Interviewer: The target is a bacterial cytidine deaminase: MTQSEYTTAEQLPPAWHDLLTAAIEARRNAHAPYSGFAVGAALRTDSGRILSGCNVENASLGLTVCAERVAIWKAISEGEHAFEALVVVSASGATPCGACRQVMSEFVEDMPILVADTTGRGWMTSLKALFPHPFIDLTRRGGISAHE

The starting antibody Fv, numbered sequentially along each chain, is: VH: QVQLLESGGKLVKPGGSLRLSCAASGFYFEFHDFIWIRQAPGKGLEWISYINKDSDTIIYADSLMGRFTISRDNAKNSLYLQMNSLRTEDTAVYYCARLSAYKLSPLNLVIFILHWGQGTLVTVSS VL: DIVMTQSPLSLPVTPGEPASISCRSSQSLLDEFGNNLLEWYLQKPGQSPQLLIYLASIRYSGVPDRFSGSGSGTDFTLKISRVEAEDAGVYYCMQSLDDPNTFGGGTKVEIK

Here is the predicted structure of the unmutated complex.
């Protein structure tokens, strides 16, 4: 997936409409008293389920969890395996942060990502386009043949 | 909602040719690999061909090499199977299917067949 | 090609009772990571197949927990702890270790 032209909700393929709606609705639950920056995210898995999340800030700011990670961790904890698409929504249409990109790359090789504002205007990208060289820890031999 | 719809199955004579189509909707077609699987009447399932997202890896079952060609058109969200030199043993319901991948770890990717079309019947008979 | 052999070919089952289906491969299905690349599919009457189990033992999302897979290497089993009417159909095992991927001959589960 290459970087796509800017689009509106009406111009999105129908498959994206439910996902965008879920992200917008999840954003309303954001706990963001420290930044005032509310984010919603929604993830579709290969089973067709949509799992959504919002950012949850903490007074110890390092404990803040992004909307994308809430959605992903919810999906994993509920036994969902393969990821098909993700939407992230904020007032500014900000892209996922680097930590969220790394968490995505743990579970999927590539997927389309819609980055949108609260009116549904945004642009299409992909995990590989945003994060072509994720960290891979190759020092763990248990996931690789012990015979080397 | 993921949908795969095969079309083009019909009655053809031995030695003839036929092109099957698989129209996809409800997902971003270009992010996925596809296969064709067939099922002869009253028989089991047979994997026949694979194509990856970039069309740079294409695999056929050995018995079909040279007679069938898999292709895809990402702009049209469509998968194709060109079948030539058809034989009576090619009579079957033909399914297209989308593969899904689960990343168990950075180096360990598991692939399985998740989404199947409804199938289209090809009958090869004189 | 890897040959997949299923038994029994036909399995009539009373609702609420267990069912067990065997699948044997002509060679080990273990990959270099220790995964058994064996899947189970159900084809209900008039429908296309659906995935039940992958990696020999892992249920796909939404598959009821009455289905369980077990086995390793060349011998695999699918169990249904309490068969329900909607479980009727033909069950196929498939190996995904080698190309071409190959299916077992199928086991027809009939509810009686």
């Amino acid at each position: 997936m290459t970087q796509s032209e800017y689009t509106t909700a009406e111009q999105l393929p129908p498959a994206w409409h439910d996902l965008l709606t879920a992200a917008i609705e999840a954003r309303r639950n954001a706990h963001a008293p420290y930044s005032g920056f509310a984010v919603g995210a929604a993830l579709r898995t290969d089973s067709g389920r949509i799992l959504s999340g919002c950012n949850v800030e903490n007074a110890s700011l390092g404990l803040t969890v992004c909307a994308e990670r809430v959605a992903i961790w919810k999906a994993i904890s509920e036994g969902e395996h393969a990821f098909e698409a993700l939407v992230v929504v904020s007032a500014s249409g900000a892209t996922p942060c680097g930590a969220c990109r790394q968490v995505m790359s743990e579970f999927v090789e590539d997927m389309p990502i819609l980055v949108a504002d609260t009116t549904g205007r945004g642009w299409m990208t992909s995990l590989k386009a945003l994060f072509p060289h994720p960290f891979i820890d190759l020092t763990r031999r248990g996931g690789i043949s012990a015979h080397e | 909602q993921v949908q795969l719809l095969e079309s083009g199955g019909k009655l053809v004579k031995p030695g003839g040719s036929l092109r099957l189509s698989c129209a996809a909707s409800g997902f971003y077609f270009e992010f996925h690999d596809f296969i064709w699987i067939r099922q002869a009447p009253g028989k089991g399932l047979e994997w026949i061909s694979y194509i990856n997202k970039d069309s740079d890896t294409i695999i056929y079952a050995d018995s079909l090499m040279g007679r069938f060609t898999i292709s895809r058109d990402n702009a049209k969200n469509s998968l194709y199977l060109q079948m030539n030199s058809l034989r009576t043993e090619d009579t079957a319901v033909y399914y297209c299917a989308r593969l899904s991948a689960y990343k168990l770890s950075p180096l360990n990717l598991v692939i399985f067949i998740l989404h199947w079309g409804q199938g289209t019947l090809v009958t090869v008979s004189s | 090609d890897i040959v997949m052999t299923q038994s029994p070919l036909s399995l009539p089952v009373t609702p609420g009772e267990p069912a067990s289906i065997s699948c044997r491969s002509s060679q080990s299905l273990l990959d270099e990571f220790g995964n058994n690349l064996l899947e189970w599919y159900l084809q209900k009457p008039g429908q296309s197949p659906q995935l039940l189990i992958y990696l020999a033992s892992i249920r796909y999302s939404g598959v009821p927990d009455r289905f369980s897979g077990s086995g390793s290497g060349t011998d695999f089993t699918l169990k249904i702890s309490r068969v329900e009417a909607e479980d009727a159909g033909v069950y196929y095992c498939m190996q995904s270790l080698d190309d071409p991927n190959t299916f077992g001959g199928g086991t027809k589960v009939e509810i009686k």

Where does it sit?

Designer: On a largely acidic surface. Heavy CDR-H1 lies against target Trp16 and Pro112, CDR-H3 reaches Asp46, Glu84, Glu109 and Ile136, and the light chain meets Asp46, Glu80 and His81. All structures and binding effects here are a model's predictions, presumably sensible but unmeasured. Each mutant is compared with the template, the best design so far.

Interviewer: What does heavy Tyr28Asp/Leu107Arg do?

Designer: Predicted affinity decreases sharply, and the model cannot place the antibody reliably. Heavy Tyr28 in CDR-H1 rests against target Met1, Trp16, Pro112 and Met124, a greasy patch that probably suits aspartate poorly. Heavy Leu107 in CDR-H3 only grazes target Leu138, but either replacement could be responsible.

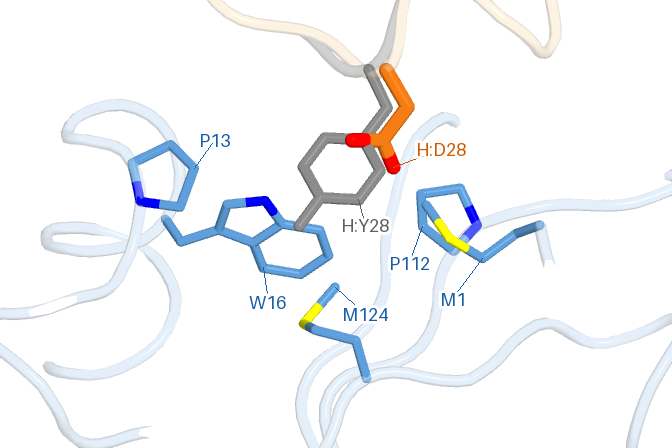
Heavy Tyr28Asp overlaid on the template's pose near target Trp16, Pro112 and Met124, with the old side chain gray, the new one orange and target residues blue. These views use one predicted model apiece and draw its polar contacts as dashes; the text follows the consensus of the predictions, so the two can differ.

Interviewer: And heavy Phe31Leu with light Phe33Leu?

Designer: This mutant is a far poorer predicted binder, again without a dependable pose. Heavy Phe31 in CDR-H1 covers target Met1, Asp110, Met111, Pro112 and Ser126, while light Phe33 in CDR-L1 makes no lasting contact. I suspect the lost heavy-chain ring, though the pair cannot prove it.

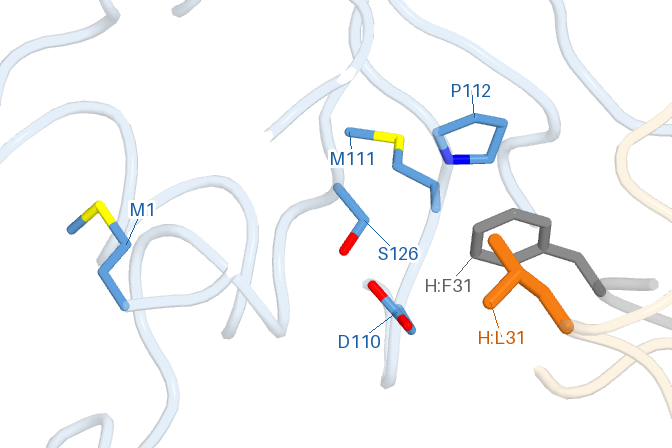
Heavy Phe31Leu beside target Asp110, Met111, Pro112 and Ser126.

Interviewer: What about heavy Pro106Gln, in CDR-H3?

Designer: It is expected to enhance affinity. Proline just leans on target Ile136. Glutamine keeps that contact and hydrogen-bonds to both the backbone and side chain of target Ser105. The antibody shifts, bringing heavy Tyr102 against target Ala82 and giving up hydrogen bonds to Asp46 and Glu80. The amide's new bonds plausibly outweigh those losses. This becomes the template.

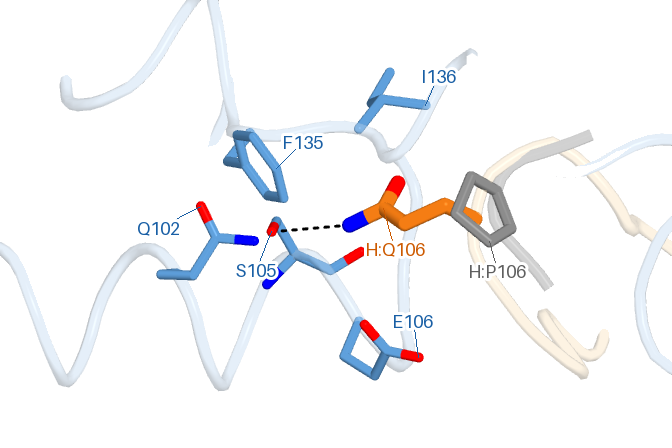
Heavy Pro106Gln near target Ser105 and Ile136.

Interviewer: Suppose that position takes a charge, with heavy Gln106Lys?

Designer: Predicted binding is greatly reduced, and no trustworthy pose emerges. Lysine is longer and can only donate hydrogen bonds, so it may not reproduce glutamine's fit between target Ser105 and Ile136.

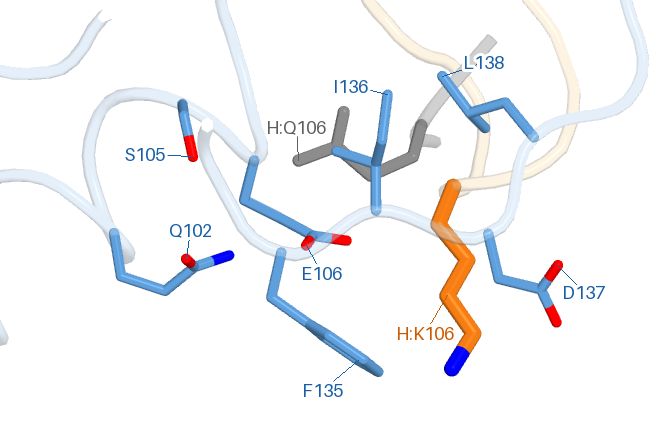
Heavy Gln106Lys near target Ser105, Glu106 and Ile136.

Interviewer: How does heavy Leu114Asp fare?

Designer: Predicted affinity decreases steeply. This CDR-H3 leucine lies against target Asp46, so the replacement puts two negative charges together. Their repulsion probably drives the accompanying shift, which creates contacts with target Ile144 and Ser145 but breaks heavy Lys103's salt bridge to target Glu109.

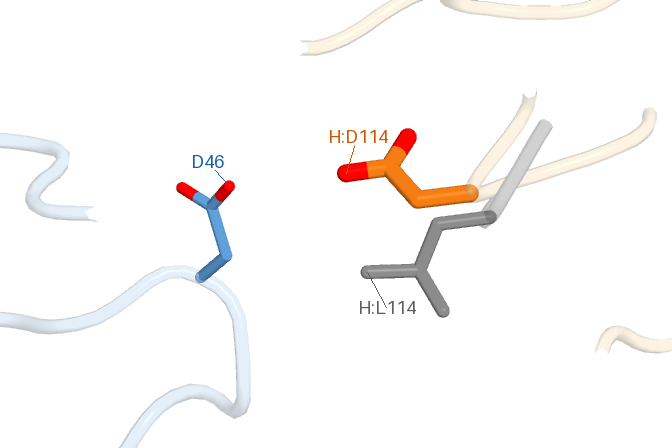
Heavy Leu114Asp next to target Asp46.

Interviewer: And heavy Phe31Met?

Designer: It is a poorer predicted binder. Methionine still touches target Asp110, Met111 and Pro112 but loses Ser126, and a new salt bridge from heavy Lys53 to target Asp110 does not compensate. A flat ring seems to fill this surface better than a flexible chain.

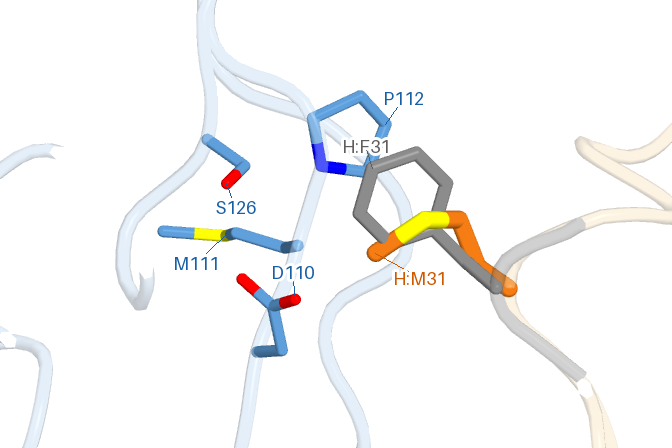
Heavy Phe31Met against target Asp110, Met111, Pro112 and Ser126.

Interviewer: What happens with heavy Lys103Ser and light Asn35Arg?

Designer: The pair is expected to reduce affinity substantially. Heavy Lys103 in CDR-H3 bonds to the target Ser105 backbone, runs along Glu106 through Glu109 and forms a salt bridge with Glu109. Serine manages only a backbone bond to Glu106 and contact with Phe107. The pose moves, and heavy Gln106 loses its Ser105 bonds. Light position 35 has no consistent target contact either way, so losing lysine's reach and charge is the likelier cause.

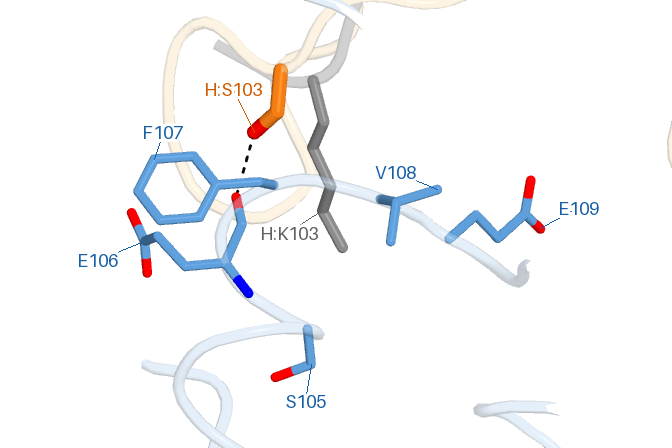
Heavy Lys103Ser along target Ser105 through Glu109.

Interviewer: What of heavy Gln106Arg?

Designer: Predicted binding is reduced by a wide margin. Arginine keeps the contact with target Ile136 but neither bond to Ser105. The antibody shifts, gaining hydrogen bonds to target Asp46 and His81 while losing one to Glu84. Even near acidic residues, positive charge appears to be no substitute for the amide's fit.

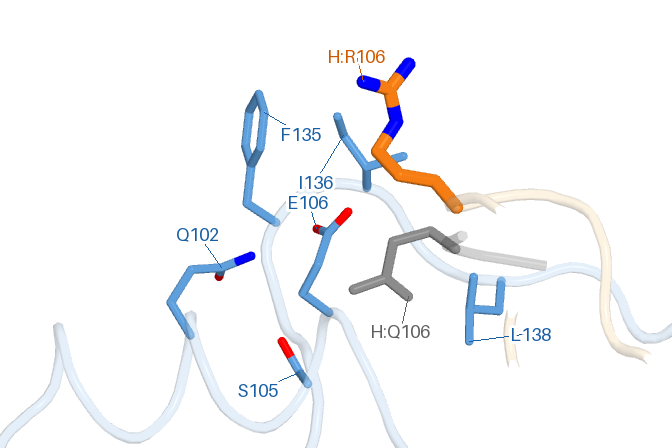
Heavy Gln106Arg near target Ser105, Glu106 and Ile136.

Interviewer: And heavy His32Ile/His115Tyr?

Designer: Predicted affinity increases. In CDR-H1, isoleucine gives up histidine's hydrogen bond to target Glu84. In CDR-H3, tyrosine bonds to the backbone of target Asp46, which histidine only brushes. Heavy Tyr28 also gains hydrogen bonds to target Arg44 and the Ala15 backbone. Both loops may be seated better, but neither replacement can take the credit alone. Both enter the template.

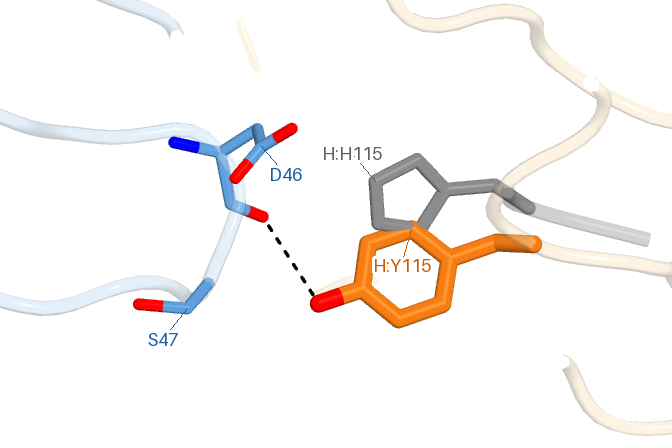
Heavy His115Tyr beside target Asp46 and Ser47.

Interviewer: What does heavy Phe27Arg/Phe31Val give?

Designer: A much poorer predicted binder, with no reliable placement. Heavy Phe27 hardly reaches target Glu84, though it may support CDR-H1. Valine is probably too small to replace heavy Phe31 across target Asp110 to Pro112. That fits the other replacements at 31, although the arginine could contribute.

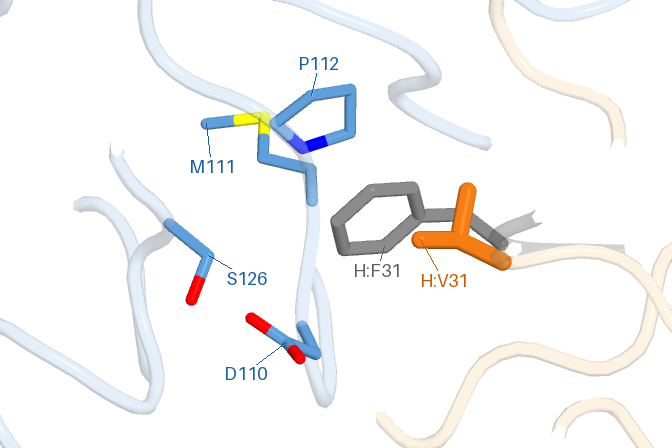
Heavy Phe31Val overlaid on the template's pose near target Asp110, Met111, Pro112 and Ser126.

Interviewer: How about heavy Tyr28Pro?

Designer: Predicted binding is essentially unchanged, and the template stays. Proline retains contact with target Glu84 and Pro112 but loses Ala15, Trp16, Arg44 and Ala85, including both hydrogen bonds. Elsewhere, heavy Lys53's bridge to target Asp110 goes, and light Ser61 bonds to target Glu80. The contacts do not explain why so much loss costs so little.

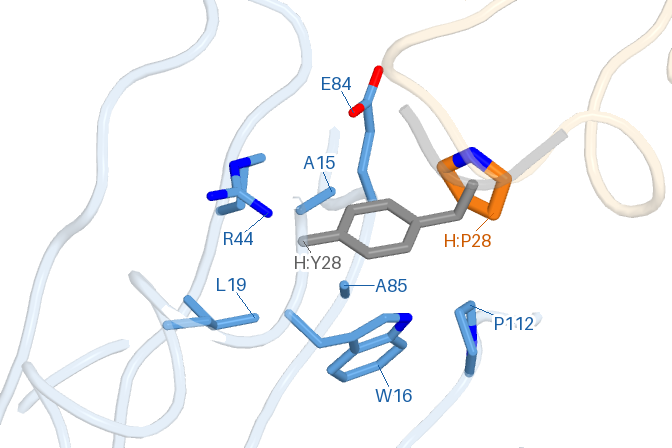
Heavy Tyr28Pro near target Trp16, Arg44, Glu84 and Pro112.

Interviewer: And heavy Gln106Leu?

Designer: It is expected to reduce affinity greatly. Leucine touches target Ile136, but its side chain cannot replace glutamine's bond to the Ser105 backbone. Heavy Leu107 also comes away from Ile136. Hydrophobic contact alone seems insufficient here.

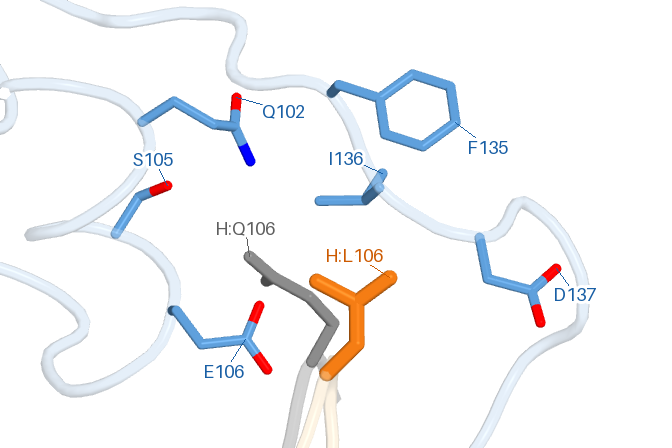
Heavy Gln106Leu near target Ser105 and Ile136.

Interviewer: What about the combination, heavy Gln106Leu/Leu107Arg?

Designer: Predicted affinity decreases against the template, though less than with Gln106Leu alone. The bond to target Ser105 is still missing. Heavy Leu106 now touches target Asp137 as well as Ile136, and heavy position 107 exchanges Ile136 and Leu138 for Thr139. Arginine apparently softens the loss, without forming any salt bridge that would explain it.

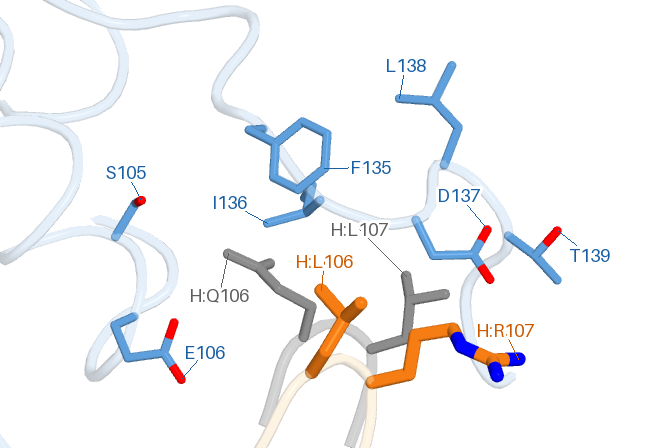
Heavy Gln106Leu/Leu107Arg along target Ile136 through Thr139.

Interviewer: What do heavy Tyr102Arg and light Phe33Tyr do?

Designer: Predicted binding is improved, and both join the template. Heavy Tyr102 in CDR-H3 rests on target His81 and Ala82. Arginine lets go of Ala82 but adds a hydrogen bond to His81, while light Ser61 regains its bond to target Glu80. Light position 33 still makes no persistent contact. A long, positive hydrogen-bond donor plausibly suits this acidic neighborhood, but its effect is not isolated.

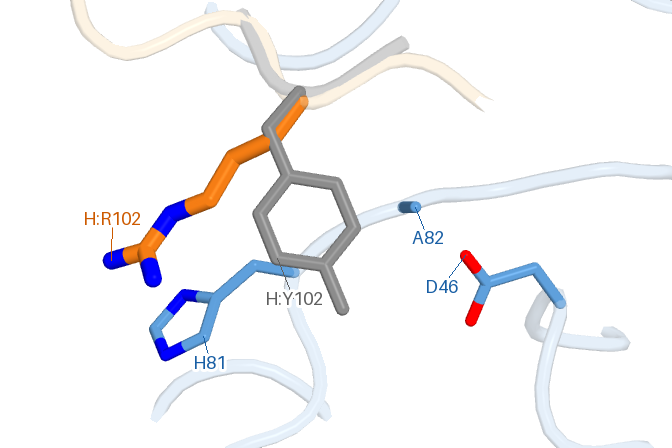
Heavy Tyr102Arg near target Asp46, His81 and Ala82.

Interviewer: Which design comes out best overall?

Designer: That one, a far better predicted binder than the start, with a confidently modelled interface. It carries heavy His32Ile/Tyr102Arg/Pro106Gln/His115Tyr and light Phe33Tyr.

Its sequences are: VH: QVQLLESGGKLVKPGGSLRLSCAASGFYFEFIDFIWIRQAPGKGLEWISYINKDSDTIIYADSLMGRFTISRDNAKNSLYLQMNSLRTEDTAVYYCARLSARKLSQLNLVIFILYWGQGTLVTVSS VL: DIVMTQSPLSLPVTPGEPASISCRSSQSLLDEYGNNLLEWYLQKPGQSPQLLIYLASIRYSGVPDRFSGSGSGTDFTLKISRVEAEDAGVYYCMQSLDDPNTFGGGTKVEIK

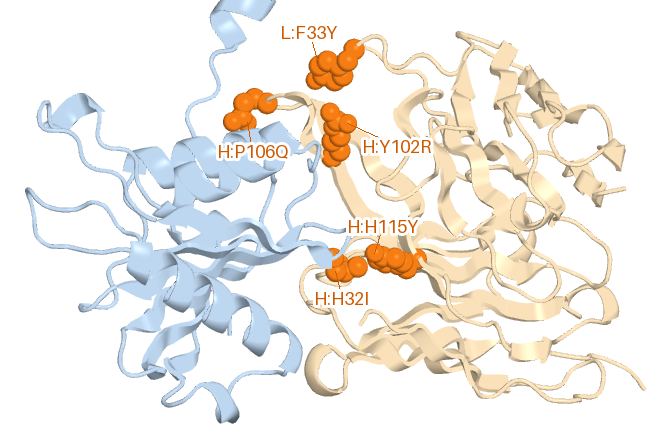
The whole final complex, with the target pale blue, the antibody pale orange and side chains that differ from the start as orange spheres.

Interviewer: So what does this target want from a binder?

Designer: The predictions favor a neutral amide at heavy 106, bonding to target Ser105 while touching Ile136, and an aromatic ring at heavy 31 over target Pro112. They also favor keeping the long, positive heavy Lys103 against target Glu109 and the uncharged heavy Leu114 beside target Asp46. Heavy Arg102 at target His81 and heavy Tyr115 at the Asp46 backbone look useful, though each arrives with a partner. Heavy Arg98 bridges to target Glu84 and light Tyr60 holds Asp46 and Ser47, but neither is varied. Heavy 28 accepts proline as well as tyrosine.

The predictions argue against negative charge beside target Asp46, against shortening heavy 103 or removing the ring at heavy 31, and against lysine, arginine or leucine at heavy 106.